The binder covered a surface of an Acinetobacter peptidase formed by two helices, the strand between them and nearby loops. Every structure and effect described here was predicted; none rests on a binding measurement.

Target sequence: MKLGLHLYSDELRFEVHLTDSALHLIHLHRQFADAQKAEACGIIIGEIRSKSLRVIDISSPADDDERTIYSFHRKSTKHQSYLNKVHEISNGILQYIGEWHTHPEPQPRPSNCDYQGWSQLISNGKFNELPKLLWIAGNKSYKEDWFSLLLNKKYYALRVYEGDTL

Starting design, a three-helix minibinder of 80 residues: MKKFAFLFEEEGINFLLTFLFLSEEDFPEEMKDIKEEVKEIVKKLDNGEPISEEELEKLKKIAKKYKGKLKKYFKKLLNQ

Predicted structure:
């Protein structure tokens, strides 16, 4: 039936496959219009291949993250602890591959605070050799979400395509 | 008392949804009851409908009920 969602960077010739499990996990956290709930955040977890990422899992917001309807600060050590657990369970197959968070509007765009947060991750030296997925989930569906790859301090657009592989 | 055990219970929904939506095979016999327990929530997820906090709590309860089996099959799905 559903086979997930495929994103592609023409500039990098690099694919991102969002599995149905990843799509549904993010959907649980969307700030739907009637909920007034805080922005959710976490890391993206999946498989790394030479020309692609396969998104399988995410970490969930933790109680000690700082979150409001319009902002978040992912500070909890529970995200790293969860990553360590699933990395071990998968014999190293599942790895850190990106960052996600929600916005309360239907067509999200990164704020200055979002760029500053990602810049701090870059400054820590974790992400210079492999593309990382950035996913901002709006209050509707994946069709209106914002996606980018981050590689070597540069942001690369991703386009959604349906149906067959490239 | 370990944070690992506490973390699994809060993240048990992740293992549940991975089991439900990543596997292409039929459900194992010992997990067949999950399908009926989650069917209405799965319909909403497949349709892109909002999920209530009550429905999230139901998923947490189901994930806790099957936690050992979910961990086992999570590993199996990823190492096949």
């Amino acid at each position: 039936m559903k086979l997930g969602l495929h994103l592609y960077s023409d500039e990098l010739r690099f694919e991102v496959h969002l599995t149905d499990s990843a799509l549904h996990l993010i959907h649980l956290h969307r700030q739907f219009a009637d909920a007034q709930k805080a922005e959710a955040c976490g890391i993206i977890i999946g498989e790394i291949r030479s020309k692609s990422l396969r998104v399988i899992d995410i970490s969930s917001p933790a109680d000690d993250d700082e979150r409001t309807i319009y902002s978040f600060h992912r500070k909890s050590t529970k995200h790293q602890s969860y990553l360590n657990k699933v990395h071990e369970i998968s014999n190293g197959i599942l790895q850190y591959i990106g960052e996600w968070h929600t916005h309360p509007e239907p067509q999200p765009r990164p704020s200055n605070c979002d760029y500053q947060g990602w810049s701090q991750l870059i400054s820590n030296g974790k992400f210079n050799e492999l593309p990382k997925l950035l996913w901002i989930a709006g209050n509707k569906s994946y069709k209106e979400d914002w996606f980018s790859l981050l590689l070597n301090k540069k942001y690369y657009a991703l386009r959604v395509y349906e149906g067959d592989t490239l | 008392m370990k944070k690992f055990a506490f973390l699994f219970e809060e993240e048990g929904i992740n293992f549940l949804l991975t089991f439900l939506f990543l596997s292409e095979e039929d459900f194992p016999e010992e997990m067949k009851d999950i399908k009926e327990e989650v069917k209405e929530i799965v319909k909403k997820l497949d349709n892109g409908e909002p999920i209530s906090e009550e429905e999230l709590e139901k998923l947490k309860k189901i994930a806790k009920k099957y936690k050992g089996k979910l961990k086992k099959y999570f590993k199996k799905l990823l190492n096949q």

The binder's first helix lay across target H24, L25 and Y82, its second helix and following loop met target H27, L28 and F32, and its C-terminal end reached target I89 and L94. Each variant was compared with the template, the best design up to that point.

E10L/E49M ranked lower than the starting template. Neither residue at binder position 10 made a steady contact, and M49 kept the hydrogen bond to target H27, which used the binder's backbone. The pose shifted, however, and binder L17 left target L28 while F21 traded target D20 and H24 for T19 and R54. The contacts did not reveal which substitution was responsible.

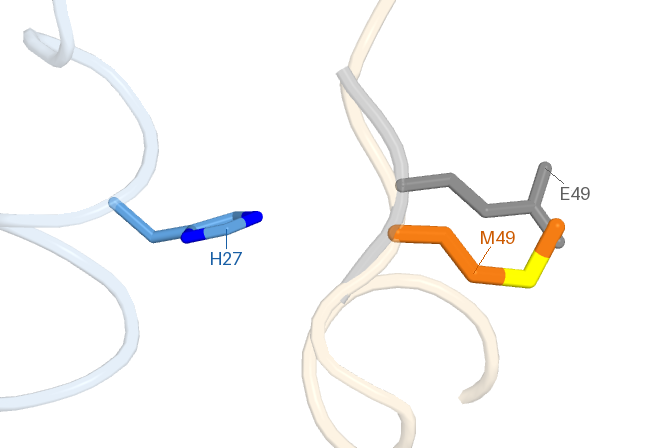
E49M beside target H27, with the old side chain in gray, the new one in orange and target residues in blue. Only one of the repeated predictions is pictured each time, with dashes for its possible hydrogen bonds; the discussion ignores those that don't recur across predictions.

N14Y/F15M/N79Q was computed to be strongly unfavorable, and the binder could not be placed reliably. In the template, N14 hydrogen-bonded to target D57, Y82 and the I58 backbone, F15 rested on target Y82, and N79 bonded to target N91. A bulky tyrosine probably could not reproduce the compact amide network of N14, though the other substitutions may have contributed.

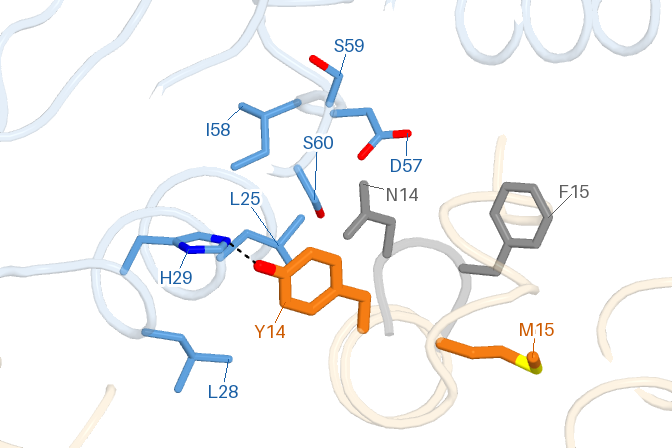
N14Y and F15M with target L25, D57, I58 and S60.

F6L/D46F/I51L ranked far lower and gave no trustworthy complex. Binder D46 had formed a salt bridge with target K2 and a hydrogen bond to target H24, neither of which a phenyl ring can supply. I51 had lain against target L28, whereas F6 only grazed target K78.

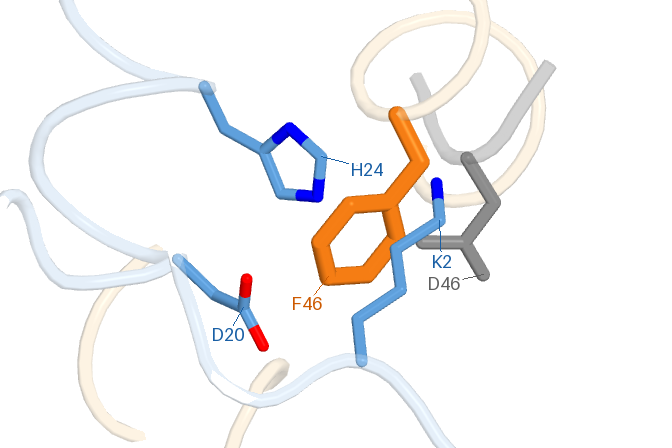
D46F overlaid on the template pose, near target K2, D20 and H24.

With E11S/L17N/L22F the design ranked much lower, its position left uncertain. Serine may have been too short to replace binder E11, which bonded to target S60 and leaned on Y82. Asparagine put a polar group where L17 had covered target H24, L25 and L28. Binder L22 had been peripheral.

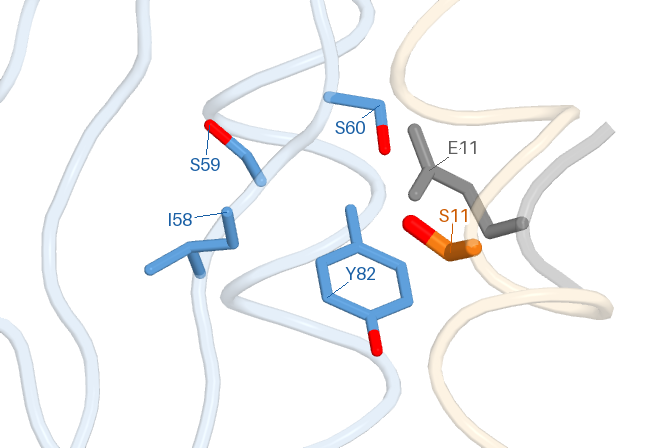
E11S overlaid on the template pose, near target S60 and Y82.

P50V/L56A was computed to be very unfavorable, again without a dependable pose. Binder P50 had sat against target F32, and L56 against target L28. Losing proline could have loosened the loop, while alanine would offer much less hydrophobic cover.

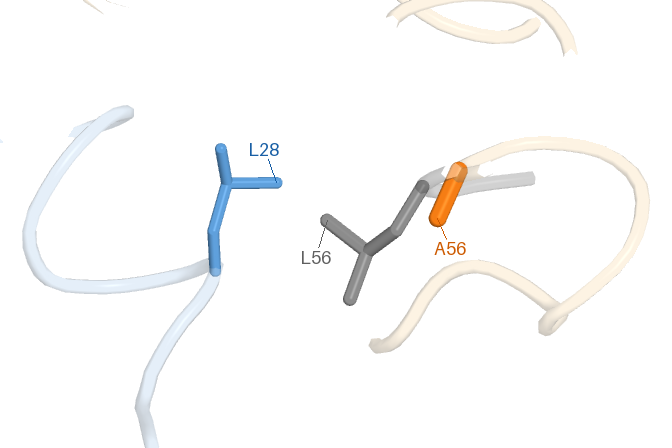
L56A overlaid on the template pose, beside target L28.

L17H/E49R also ranked far lower, and no clear binding mode emerged. Binder position 49 had reached target H27 through its backbone, which arginine retains. Suspicion therefore fell more on the polar imidazole replacing L17 against the target's L25 and L28, although it was not tested alone.

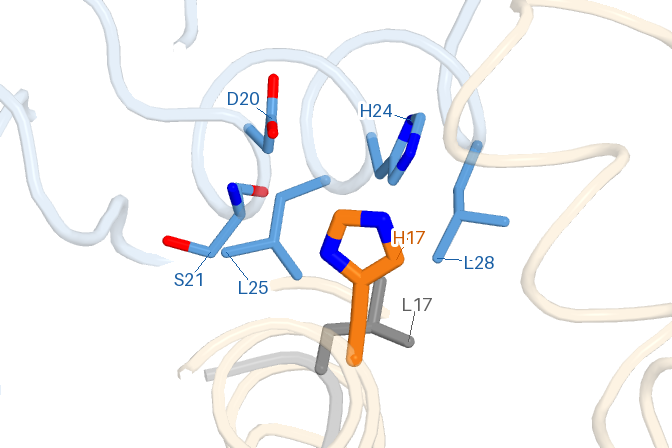
L17H overlaid on the template pose, near target H24, L25 and L28.

The pair F6L/D46G was computed to be highly unfavorable, leaving the docking unresolved. Binder F6 had contributed little contact. Glycine removed the carboxylate that faced target K2 and H24, and may also have weakened the end of the binder's second helix.

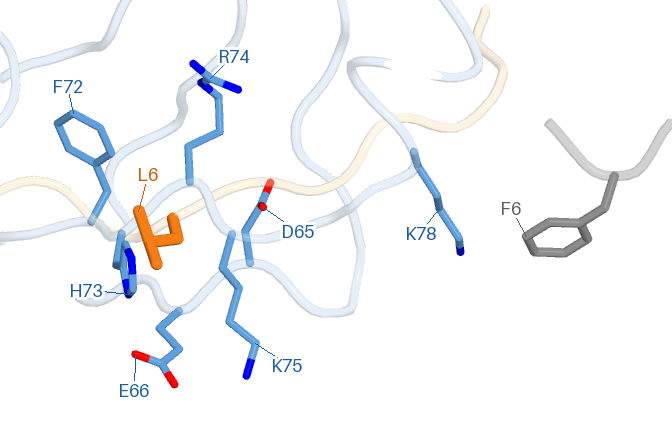
F6L overlaid on the template pose, near target R74, K75 and K78.

I13F/F21H ranked well below the template and produced no credible placement. Binder I13 had only brushed target L25 and L28, so a larger ring might have crowded that spot. F21 had lain over target D20, S21 and H24. The effects of the substitutions could not be separated.

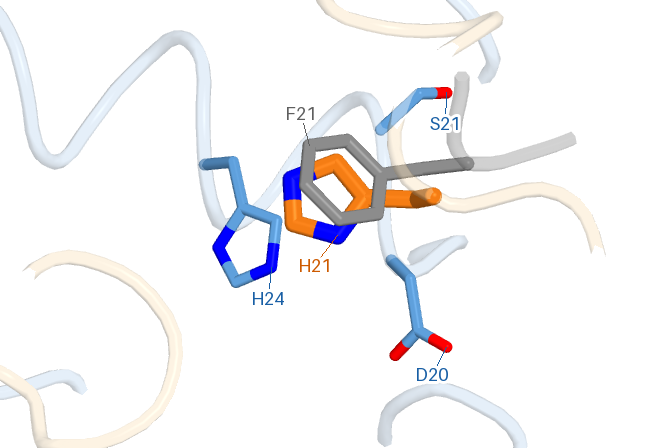
F21H overlaid on the template pose, near target D20, S21 and H24.

For L45Y/P50K the computed effect was strongly unfavorable, and the pose was indeterminate. Binder L45 had fitted against target H24 and H27, and P50 against target F32. A larger aromatic and a flexible, charged lysine plausibly suited these close nonpolar contacts poorly.

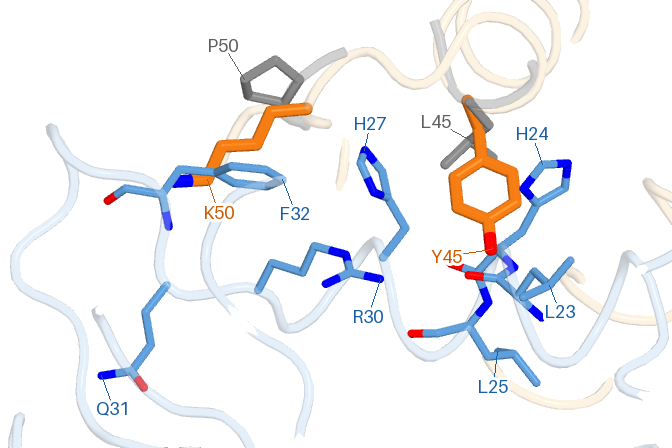
L45Y and P50K overlaid on the template pose, near target H24, H27 and F32.

F6L/L7W/E11H ranked far higher and became the template. Binder L7 had scarcely reached target S81 and Y82, but W7 lay against target K85, whose long aliphatic stem suits an indole. H11 preserved the bond to the target S60 backbone and the contact with Y82, while L6 made no steady contact. As the pose shifted, binder E10 paired with target K78, L45 gained target L28, and F21 moved toward target T19. The added aromatic surface may explain the gain, but no substitution was isolated. Evidently F6L could be tolerated.

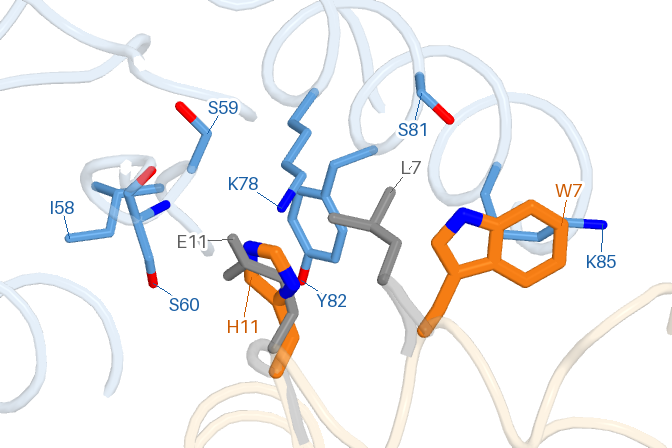
E11H and L7W with target S60, S81, Y82 and K85.

H11F/E24R ranked much lower than this new template. Binder F11 still touched target Y82 but, lacking a polar ring atom, lost the bond to target S60. R24 formed a salt bridge with target D20, where E24 had merely skimmed target M1, and binder D46 lost target K2. The new ion pair was evidently not enough to offset the other changes.

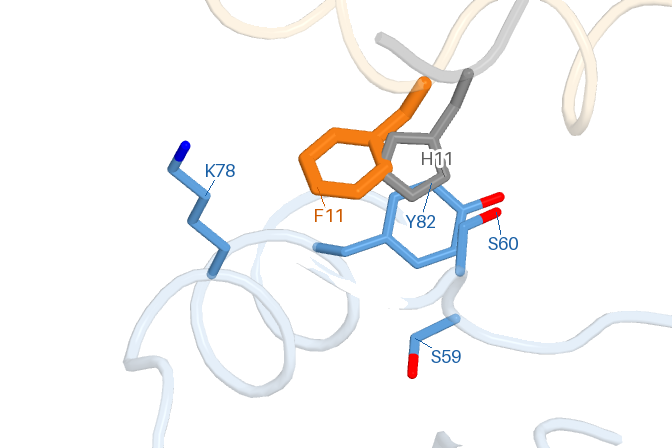
H11F with target S60, K78 and Y82.

I13V/E49N was computed to be markedly unfavorable. Like the isoleucine before it, binder V13 hardly met target L25 and L28, but N49 lost the backbone bond to target H27. The pose moved, separating binder H11 from the target S60 backbone and D46 from target K2. The cost seemed to be spread across the interface.

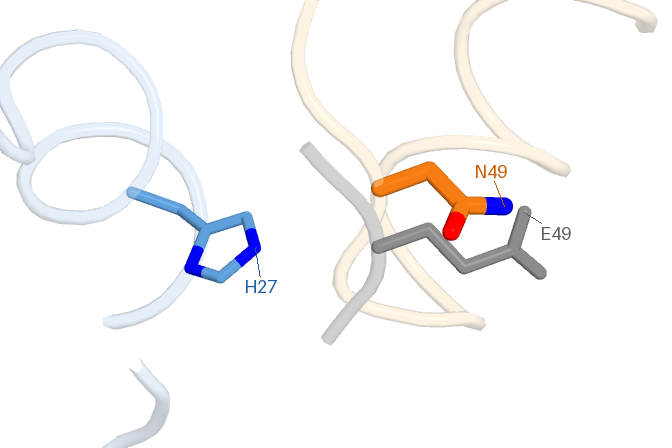
E49N beside target H27.

L6F/H11T/F21W ranked far lower, with no reliable pose to inspect. The restored binder F6 occupied a position without steady contacts. Threonine probably could not span target S60 and Y82 as H11 had, and tryptophan may have been too large where F21 met target T19, S21 and R54.

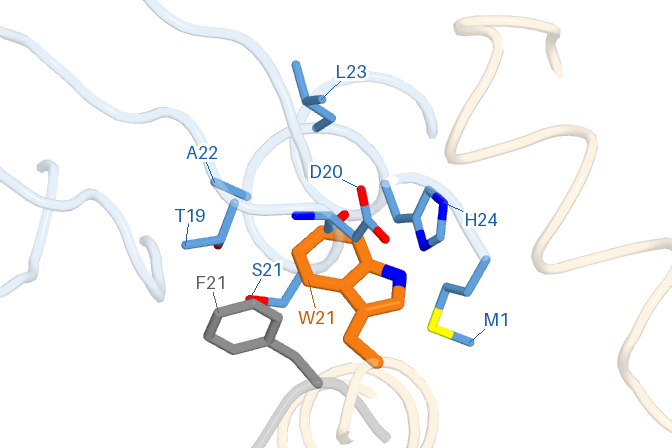
F21W overlaid on the template pose, near target T19, D20, S21 and H24.

The computed effect of E10M/I13L/I51L was very unfavorable, and the binder found no well-defined position. Methionine removed the charge that paired binder E10 with target K78. The leucines changed side-chain branching near target L28, which I13 had grazed and I51 had covered, so shape may have mattered as well.

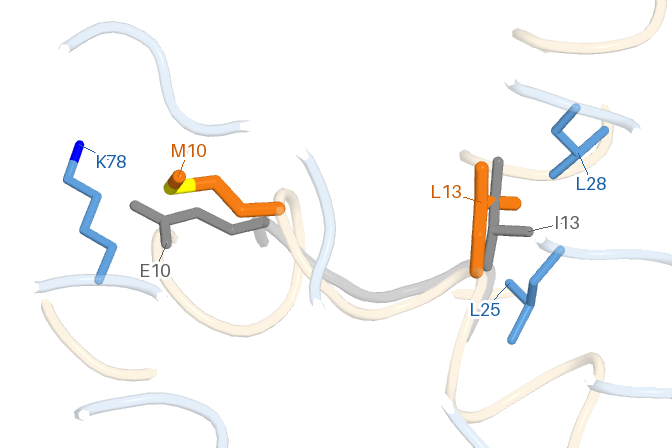
E10M and I13L with target L25, L28 and K78.

F21I/E24N/E49N ranked much lower. In a shifted pose, binder I21 lay on target D20, S21 and H24 instead of reaching T19 and R54, and N24 made no lasting contact. N49 kept its backbone bond to target H27 this time. Binder D46 lost target K2 and L78 lost target I89, but other contacts formed, leaving the size of the drop unexplained.

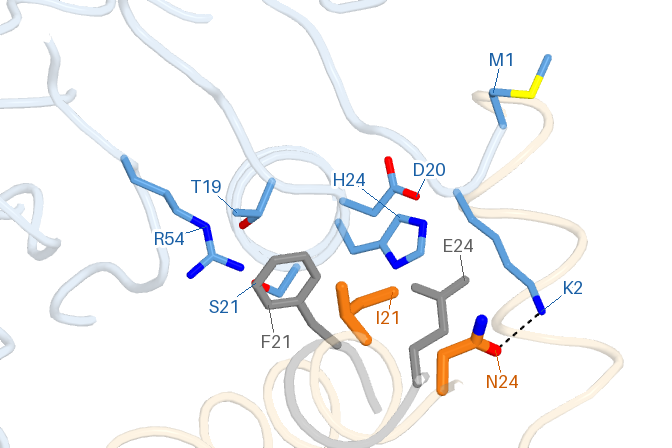
F21I and E24N with target T19, D20, S21, H24 and R54.

T18V/L78F was computed to be favorable and was carried forward. Binder T18 had only just reached the target strand; V18, with a methyl in place of the hydroxyl, settled on target I56 and D57. Binder L78 had touched target E88 and I89, whereas F78 reached the largely hydrophobic patch of target I56, S90, I93 and L94. Better nonpolar burial was the likely reason, from either substitution or both. The pose shifted and binder H11 lost its bond to target S60, which suggested that bond was dispensable.

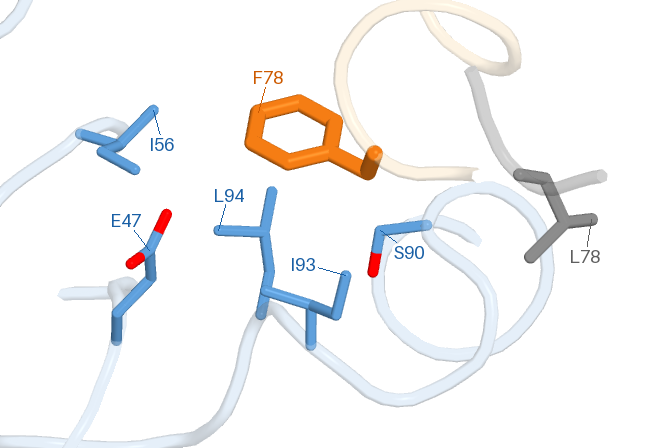
L78F with target I56, S90, I93 and L94.

F21H/E24K ranked higher still and was retained. Binder F21 had returned to target D20, S21 and H24 in the template; H21 instead touched target T19 and hydrogen-bonded to R54. K24 replaced a marginal acidic residue and formed a salt bridge with target D20. Both suited this polar edge. F21H had ranked far lower alongside I13F, so its effect probably depended on the accompanying substitution or the template.

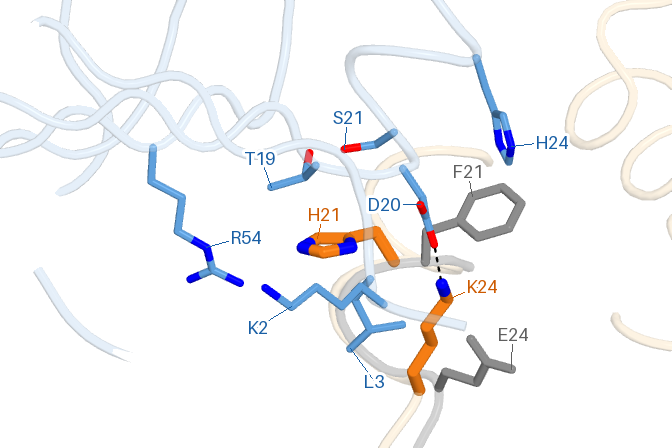
F21H and E24K with target T19, D20, H24 and R54.

That variant was the best overall, carrying F6L/L7W/E11H/T18V/F21H/E24K/L78F. It ranked far higher than the start and had a confidently predicted interface.

Final design: MKKFALWFEEHGINFLLVFLHLSKEDFPEEMKDIKEEVKEIVKKLDNGEPISEEELEKLKKIAKKYKGKLKKYFKKLFNQ

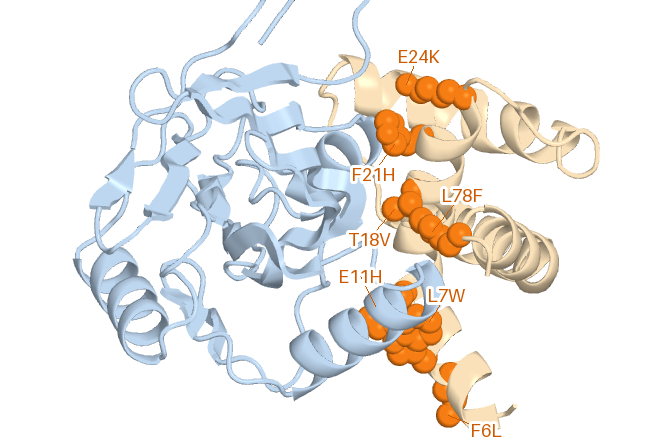
The final complex, with the target in pale blue, the binder in pale orange and side chains that differ from the start as orange spheres.

For this target, the predictions favored nonpolar packing bordered by well-matched polar groups. They preferred a large aromatic at binder position 7 against target Y82, K85 and I89, histidine at 11 beside target Y82, valine at 18 on target I56, and phenylalanine at 78 against target I89, S90 and I93. Binder L17, L45, P50, I51 and L56 covered the target's H24-to-F32 face, with the backbone of binder residues 48 and 49 holding target H27. The favored polar groups were binder N14 for target D57, I58 and Y82, D46 for target H24, and H21 and K24 for target R54 and D20 respectively.

The predictions argued against polar residues at binder position 17, bulk at 14 or 45, small side chains at 11 or 56, and loss of D46 or P50. Variants altering I13, E49 or I51 also all ranked lower. Because substitutions always came in groups, these preferences remain inferences about individual positions.